Biochemist: The target is a DUF924 domain-containing protein from Gammaproteobacteria.
Target sequence: MQYKDVLDFWFNELEVKDWFAKNLDLDEQIRQRFGKLHQSAVQCELYSWREMPEGRLAEIIVLDQFSRNLYRDSAKAFAADALALALAQQAVQLGEDNKLTSEQKSFLYMPICIASPC
Starting binder, a 93-residue minibinder: MSVREREIDRIIIGILFVAAGPKEEGSEEFSDEKVEEFREHLEDLYDAGELEEHEDLFIEELKVRAEAMGLSKKQIDAIMKVAEEVKEKYRRR

Structure prediction before any mutation:
Amino acid sequence: MQYKDVLDFWFNELEVKDWFAKNLDLDEQIRQRFGKLHQSAVQCELYSWREMPEGRLAEIIVLDQFSRNLYRDSAKAFAADALALALAQQAVQLGEDNKLTSEQKSFLYMPICIASPC
Amino acid sequence: MSVREREIDRIIIGILFVAAGPKEEGSEEFSDEKVEEFREHLEDLYDAGELEEHEDLFIEELKVRAEAMGLSKKQIDAIMKVAEEVKEKYRRR
């Protein structure tokens, strides 16, 4: 599984409505296709993806967004928040956010915004 | 904060970020395209049944989060107007 597979799925296969609205069939598809990848992400095994700005974004999407699809109505959906936040903060500090499209940047910044109002 | 409240909060943040994009320097208004994008997101949530009994929580927190993210008064007014319009559209269902 390469990070481009995650990006193609999230930005090209999905429609905008799929990003935020509940869809149990989509959740099952994510579980079947990316469930093992999500396990690797939470164990920090995808560190090689951090060599590229898009790879870091894909890791963040797996940690921040796929957790929602995998763990609806469960606190487990938030268990990877700290890791996603750290990756996003480092991407911004390195200026890697400037190498992403506007749409991609929105998903890079979400973990930072989620943490701020606390 | 309950699991459900945290889920609603994340939905609000996601929609605001995608609709507003990364904060634009000097911009005080959303383009018509951005306003329609926000409307589409809200309609998708209603169609999916995501809000159900949590509509009031969503509307209250939408304004709070938009303010915290630094949106201008004009941007917030536009978002809240759209939210009211969509709420009214779906109340008759």
């Amino acid at each position: 599984m390469q990070y481009k597979d995650v990006l193609d799925f999230w930005f090209n296969e999905l429609e905008v409505k799929d990003w935020f609205a509940k869809n149990l069939d989509l959740d099952e598809q994510i579980r079947q296709r990316f469930g093992k990848l999500h396990q690797s992400a939470v164990q920090c095994e995808l560190y090689s993806w951090r060599e590229m700005p898009e790879g870091r974004l894909a890791e963040i999407i797996v940690l921040d967004q796929f957790s929602r699809n995998l763990y609806r109505d469960s606190a487990k959906a938030f268990a990877a928040d700290a890791l996603a936040l750290a990756l996003a903060q480092q991407a911004v500090q390195l200026g890697e956010d400037n190498k992403l499209t506007s749409e991609q940047k929105s998903f890079l910044y979400m973990p930072i915004c989620i943490a701020s109002p606390c | 904060m309950s699991v459900r409240e945290r889920e609603i909060d994340r939905i609000i943040i996601g929609i605001l970020f995608v609709a507003a994009g990364p904060k634009e320097e000097g911009s005080e208004e959303f383009s018509d395209e951005k306003v329609e994008e926000f409307r589409e997101h809200l309609e998708d949530l209603y169609d999916a049944g995501e809000l159900e009994e949590h509509e009031d929580l969503f509307i209250e927190e939408l304004k709070v989060r938009a303010e915290a993210m630094g949106l201008s008064k004009k941007q917030i007014d536009a978002i809240m107007k759209v939210a009211e319009e969509v709420k009214e559209k779906y109340r008759r269902r």
The structures here are computed, and each verdict on binding comes from predicted interface scores, not from measured affinities. The starting binder is the first baseline. Take R65F, in helix 3. R65 makes only slight contact with the target's C113 and I114. How does the mutation alter the interaction between binder and target?

Structural biologist: The interaction is predicted to be diminished, so the baseline stays. F65 rests against the target's P117, but elsewhere the binder's I15 and H41 both lose the target's F20. Giving up a long, charged side chain for an aromatic one may not suit this edge, though the contacts don't show why F20 is affected.

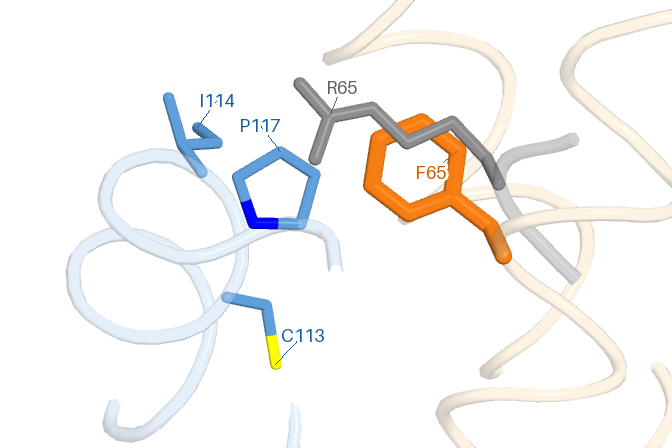
Close-up of R65F, with the old side chain gray, the new one orange and the target's C113, I114 and P117 blue. Only one of the repeated predictions is pictured each time, with dashes for its possible hydrogen bonds; some don't hold up in repeat predictions, and the text doesn't count them.

Biochemist: Same position, same baseline, but now R65A, which removes most of the side chain. Would that disrupt binding to the target?

Structural biologist: Yes, the model expects weaker binding, and the baseline is unchanged. A65 has no lasting contact with the target, and I15 and H41 again lose F20. Since a large aromatic and a tiny side chain both cost something, the arginine itself probably contributes, perhaps through its charge or reach.

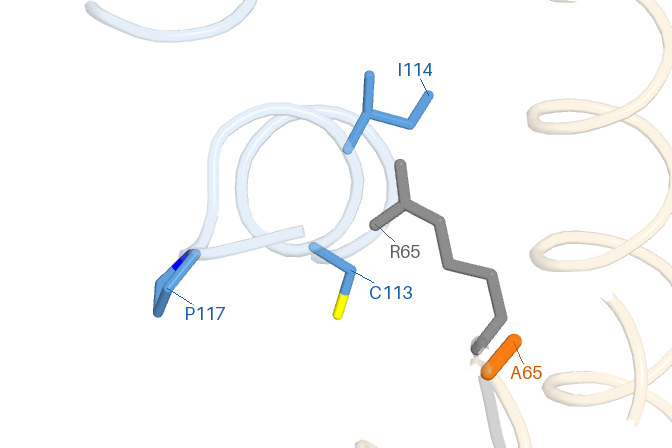
Close-up of R65A, with the target's C113, I114 and P117 drawn.

Biochemist: Next is M69L, also in helix 3, where M69 sits against the target's C113. True or false: M69L strengthens binding to the target.

Structural biologist: False; predicted binding is essentially unchanged, and the baseline stays. L69 keeps the contact with C113. Methionine and leucine are both nonpolar and similar in size, which probably explains the tolerance.

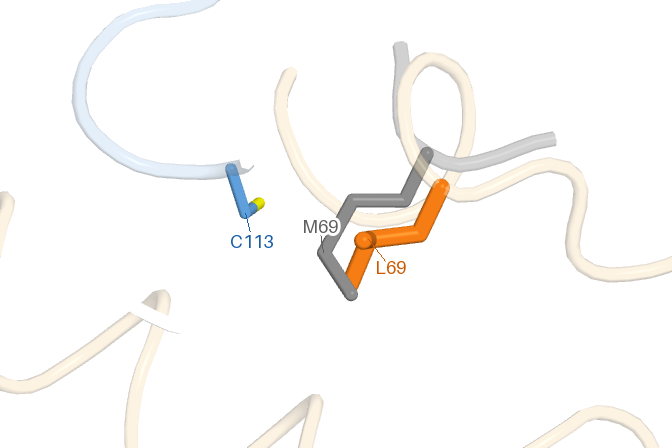
Close-up of M69L, with the target's C113 drawn.

Biochemist: On to helix 2 and H41L. H41 lies against the target's V16 and F20. What does the mutation do to the interaction?

Structural biologist: It is predicted to be enhanced, and H41L becomes the new baseline. L41 touches the same two residues, and a greasy side chain likely suits them better than histidine does. There are changes further off too: the binder's E24 now forms a salt bridge with the target's K105, and E50 forms one with R72.

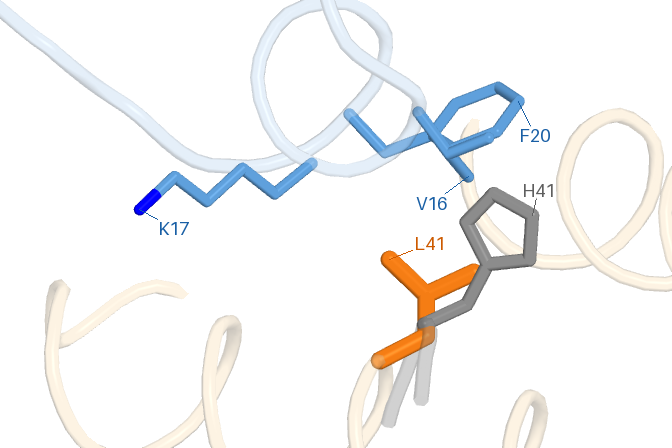
Close-up of H41L, with the target's V16, K17 and F20 drawn.

Biochemist: Then E50 itself, in the loop after helix 2. In the new baseline it lies against the target's A21 and K22, hydrogen-bonds to the backbone of K22 and pairs with R72. Would E50L disrupt binding?

Structural biologist: Yes, and by a wide margin in the predictions. The baseline stays. The model can't place L50 reliably, so its contacts can't be read. What is certain is that leucine can supply neither the side-chain hydrogen bond nor the charge, and that loss is a likely reason.

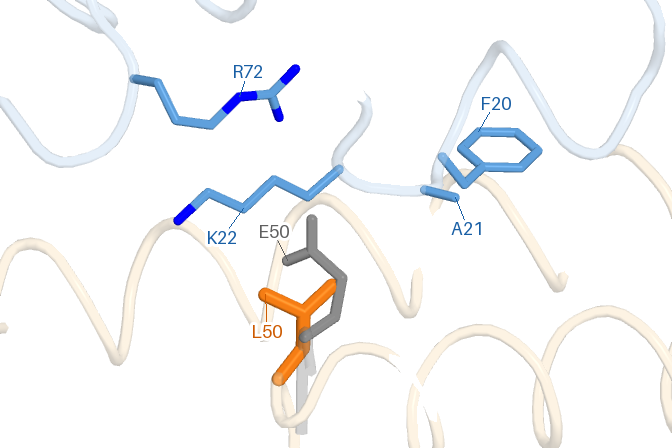
Close-up of E50L, with the target's F20, A21, K22 and R72 drawn.

Biochemist: Back to helix 1 for I11W. I11 only grazes the target's F20 and R68. True or false: the much larger tryptophan strengthens binding.

Structural biologist: False; binding is predicted to get much weaker, so the baseline holds. W11 does gain something, lying against F20 and hydrogen-bonding to its backbone. But the binder's L41 and L45 both lose F20, and D44 loses K17. The bulk at position 11 probably comes at the expense of helix 2's contacts.

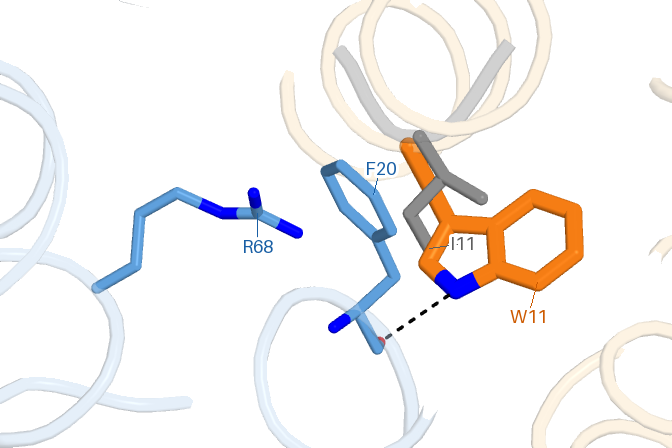
Close-up of I11W, with the target's F20 and R68 drawn.

Biochemist: D44, in helix 2, sits beside the target's K17. D44R reverses its charge. How does that alter the interaction?

Structural biologist: It is strongly diminished in the predictions, and the baseline remains. R44 still lies against K17, but now two positive charges are neighbors, which is the likely problem. L41 and L45 also lose F20, and E50 loses its salt bridge with R72.

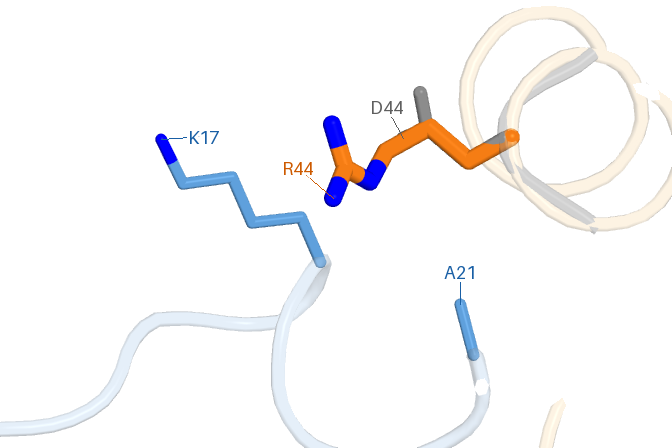
Close-up of D44R, with the target's K17 and A21 drawn.

Biochemist: Now a double variant in helix 1, E7N/I13Y. E7 hydrogen-bonds to the backbone of the target's D73, despite the like charge of D73 nearby. I13 lies against C113 and I114. Would the pair disrupt binding?

Structural biologist: Yes, the predicted loss is large, and the baseline is kept. Neither N7 nor Y13 gets a placement that can be trusted, so the contacts don't explain the result. With two mutations made together, neither can be singled out.

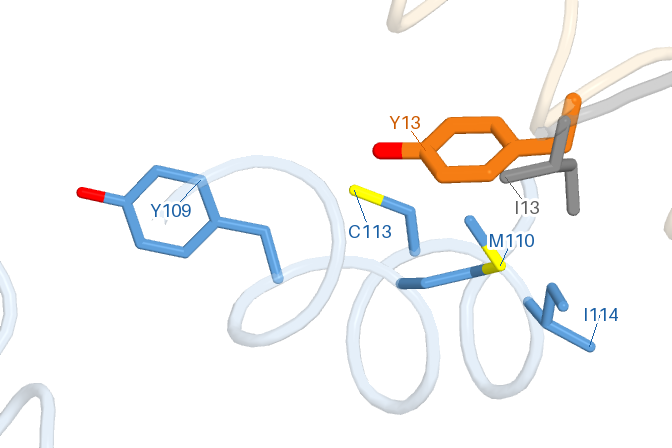
Close-up of I13Y, with the target's Y109, M110, C113 and I114 drawn.

Biochemist: E25K is in the loop after helix 1. E25 has no lasting contact with the target. True or false: E25K strengthens binding.

Structural biologist: False; the model sees binding as about the same, and the baseline doesn't change. K25 doesn't engage the target either. The neighboring E24 loses its salt bridge with K105, and R65 loses C118, yet the overall prediction hardly moves.

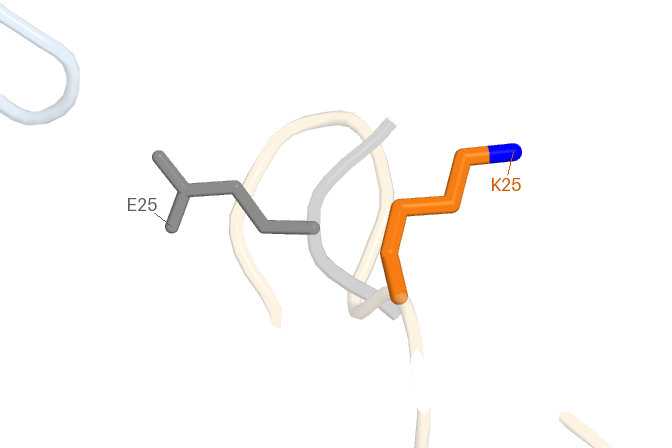
Close-up of E25K, with the old binder laid onto the new pose; no target residue is close enough to be drawn.

Biochemist: I13A returns to the residue against C113 and I114, this time alone. What happens to the interaction?

Structural biologist: It is predicted to be greatly diminished, and the baseline stays. A13 no longer holds any lasting contact with the target. Nearby, F17 loses S106 and M69 loses C113. Alanine is probably too small to fill the space that isoleucine occupies.

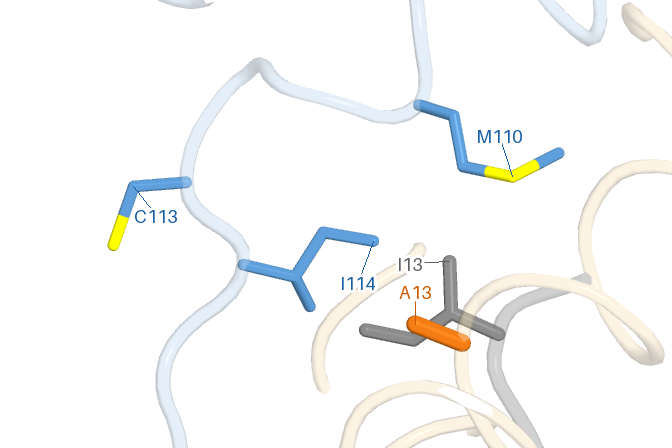
Close-up of I13A, with the target's M110, C113 and I114 drawn.

Biochemist: Another double variant, K23P/E50N, with both positions in loops. K23 has no steady contact with the target. E50 still has its contacts with A21 and K22, its hydrogen bond to the K22 backbone and its salt bridge with R72. Would this pair disrupt binding?

Structural biologist: No, the predictions have it enhancing binding, and K23P/E50N is the new baseline. P23 now touches the target's Y109. N50 gives up the salt bridge but hydrogen-bonds to the backbones of both F20 and K22, while still touching A21 and K22. Either change could be responsible, since they aren't tested apart. At position 50, a side chain that can hydrogen-bond at least looks compatible with this loop, as leucine did not.

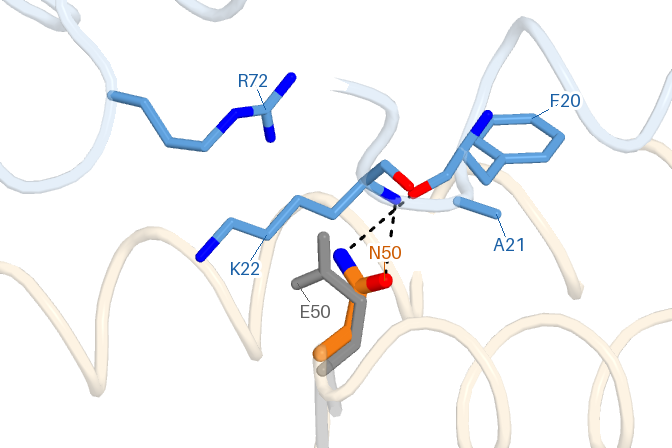
Close-up of E50N, with the target's F20, A21, K22 and R72 drawn.

Biochemist: R4K, near the start of helix 1. R4 comes only marginally close to the target's D73. True or false: R4K strengthens binding.

Structural biologist: False; no real change is predicted, so the baseline stands. K4 makes no lasting contact. The positive charge is kept and little contact was there to lose, which fits a neutral result.

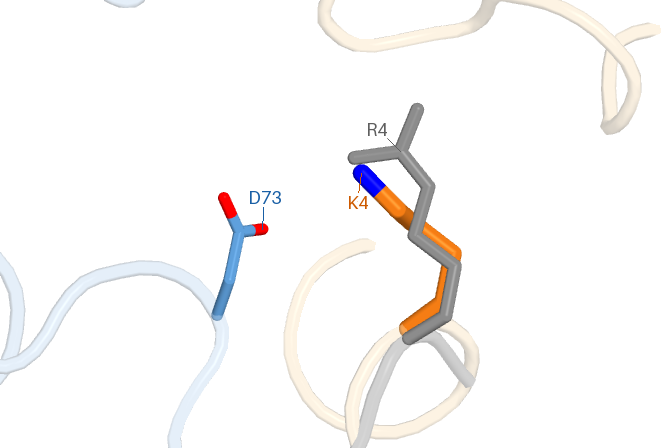
Close-up of R4K, with the target's D73 drawn.

Biochemist: Position 41 again, with L41F. In this baseline L41 lies against F20. How does a larger, aromatic side chain alter the interaction?

Structural biologist: It is diminished, according to the predictions, and the baseline is retained. F41 touches more of the target, namely V16, K17 and F20. However, I15 loses F20 and V64 loses C118. Phenylalanine may simply be too bulky here, so more contact at one position doesn't guarantee a better interface.

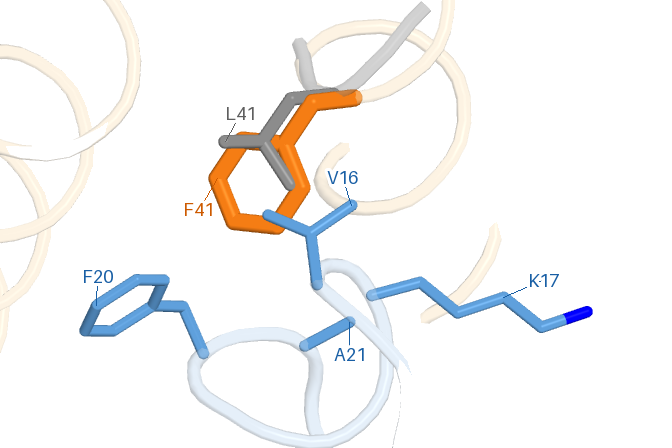
Close-up of L41F, with the target's V16, K17, F20 and A21 drawn.

Biochemist: G21L puts a greasy side chain in the loop after helix 1, where G21 is only just within reach of the target's S106. Would it disrupt binding?

Structural biologist: No, predicted binding looks undisturbed, and the baseline is the same. L21 finds no steady partner on the target. F17 gains a hydrogen bond from its own backbone to S106 and V18 gains F107, while I15 loses F20. Those shifts may offset one another.

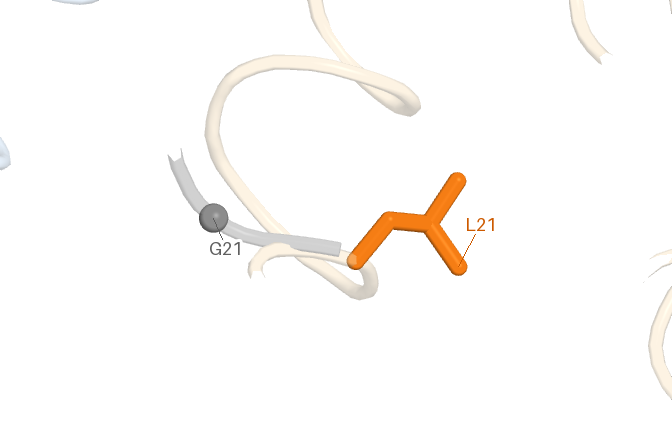
Close-up of G21L, with the old binder laid onto the new pose; no target residue is close enough to be drawn.

Biochemist: E7S/P23L is next. E7 has its hydrogen bond to the D73 backbone, and P23 touches Y109. True or false: the pair strengthens binding.

Structural biologist: False; binding is predicted to be far weaker, and the baseline stays. S7 makes only a faint contact with F78, and L23 has none that lasts. F17 also loses M110. Both original contacts are gone, so the blame can't be divided.

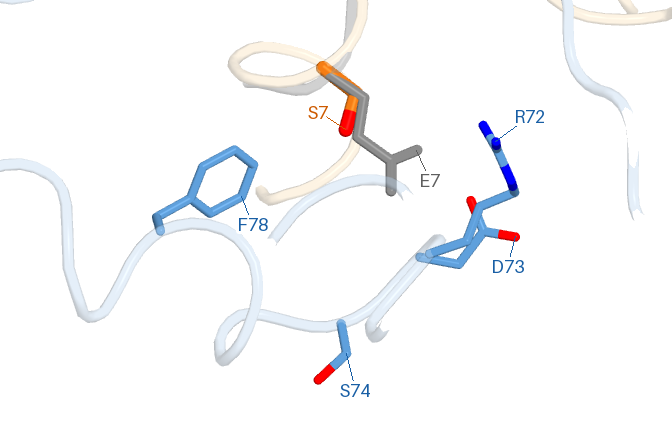
Close-up of E7S, with the target's R72, D73, S74 and F78 drawn.

Biochemist: R6F/E7P changes two neighbors in helix 1. R6 lies against F78 and forms a salt bridge with D81, and E7 is as before. What does this do to the interaction?

Structural biologist: The model has it sharply diminished, and the baseline is unchanged. F6 loses its hold on the target, salt bridge included. P7 touches F78 but can't replace glutamate's side-chain hydrogen bond. V3 also loses D73, S74 and A75. Proline tends to disturb helices, which may contribute, but the two mutations can't be separated.

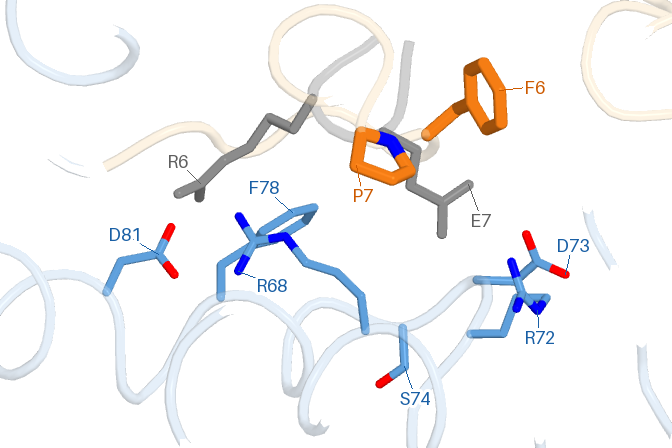
Close-up of R6F/E7P, with the target's R68, R72, D73, S74, F78 and D81 drawn.

Biochemist: R10M/E24K removes one charge and reverses another. R10 pairs with D64 and lies against R68 and I114, with R68's like charge close by. E24 pairs with K105. Would losing both salt bridges disrupt binding?

Structural biologist: No, binding is predicted to hold about level, and the baseline remains. M10 still touches R68 and I114, while K24 has no steady contact. Removing the like charge near R68 may help pay for the lost pairing with D64, but the result belongs to the pair.

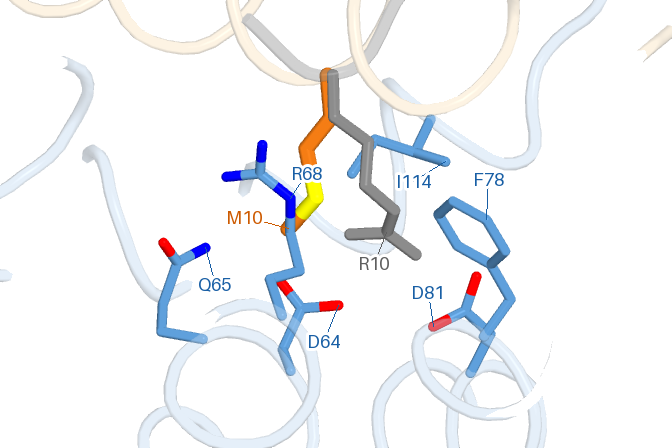
Close-up of R10M, with the target's D64, Q65, R68, F78, D81 and I114 drawn.

Biochemist: E7D finally changes position 7 alone. It keeps the charge on a shorter side chain. True or false: it strengthens binding.

Structural biologist: False; binding is predicted to get weaker, and the baseline stays. D7 remains near the like charge of D73 but loses the hydrogen bond to its backbone, probably because it is shorter. I15 also loses F20, and F17 loses M110.

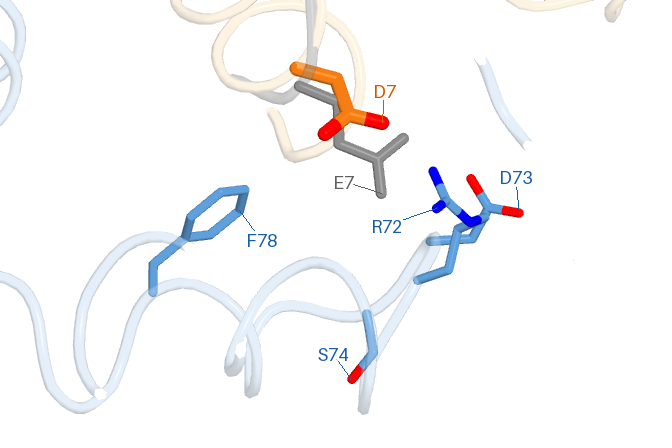
Close-up of E7D, with the target's R72, D73, S74 and F78 drawn.

Biochemist: V18W, toward the end of helix 1. V18 lies against V16 and F20. How does tryptophan alter the interaction?

Structural biologist: It is predicted to be enhanced, and V18W becomes the baseline. W18 touches the same two residues, so the list of contacts alone doesn't explain the gain. A larger, aromatic surface against F20 is a plausible reason.

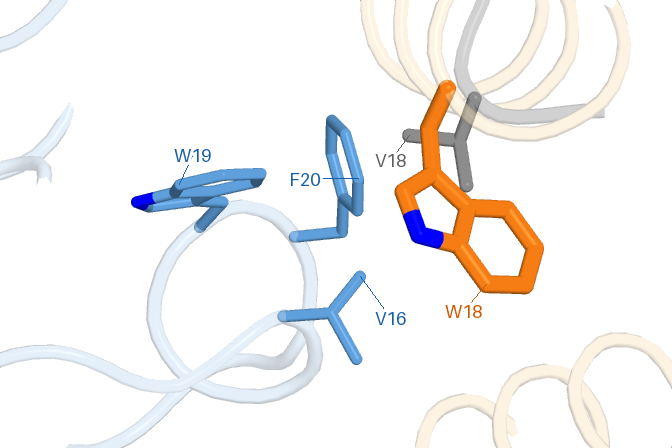
Close-up of V18W, with the target's V16, W19 and F20 drawn.

Biochemist: So which design finishes as the best?

Structural biologist: That last one, which carries V18W, K23P, H41L and E50N. It is predicted to be far better than the starting binder.
Final binder: MSVREREIDRIIIGILFWAAGPPEEGSEEFSDEKVEEFRELLEDLYDAGNLEEHEDLFIEELKVRAEAMGLSKKQIDAIMKVAEEVKEKYRRR

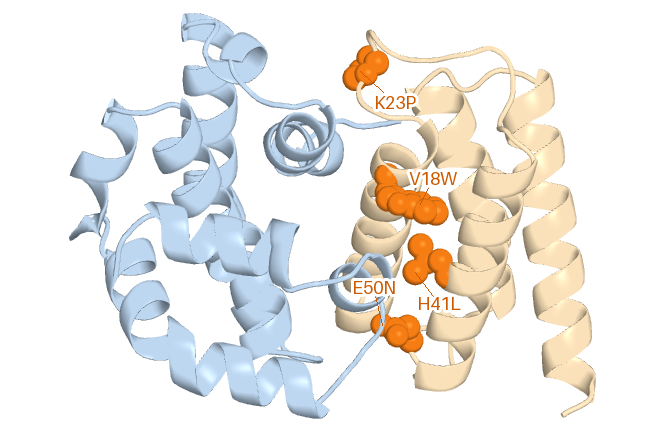
The whole final complex, with the target pale blue, the binder pale orange and the side chains that differ from the start shown as orange spheres.

Biochemist: What does this target want from a binder, then?

Structural biologist: The predictions favor a greasy center with polar, well-matched edges. The target's F20 is one focus. Leucine at 41 does better there than histidine or phenylalanine, L45 supports it, and tryptophan is favored at 18 but not at 11, so bulk has to go in the right place. The other focus is C113 and I114, where I13 matters: cutting it to alanine is costly. M69 can become leucine without a predicted penalty.

Biochemist: And the polar positions?

Structural biologist: E7 should stay glutamate, whose side chain reaches the D73 backbone. Even aspartate is predicted to be worse, and the other replacements fail in company with second mutations. R6 pairs with D81, though its only test is also a joint one. R65 is best left as arginine. Position 44 favors a negative charge beside K17, and position 50 needs a side chain that can hydrogen-bond to the backbone around K22. P23 looks useful against Y109, but its share of the gain is unproven.

Biochemist: What should a designer avoid?

Structural biologist: A positive charge next to K17, a greasy residue at 50, a shortened side chain at 7 or 13, and extra bulk at 11 or 41. Positions 4, 21 and 25 barely affect the predictions in the single changes tried, so they offer more freedom than gain.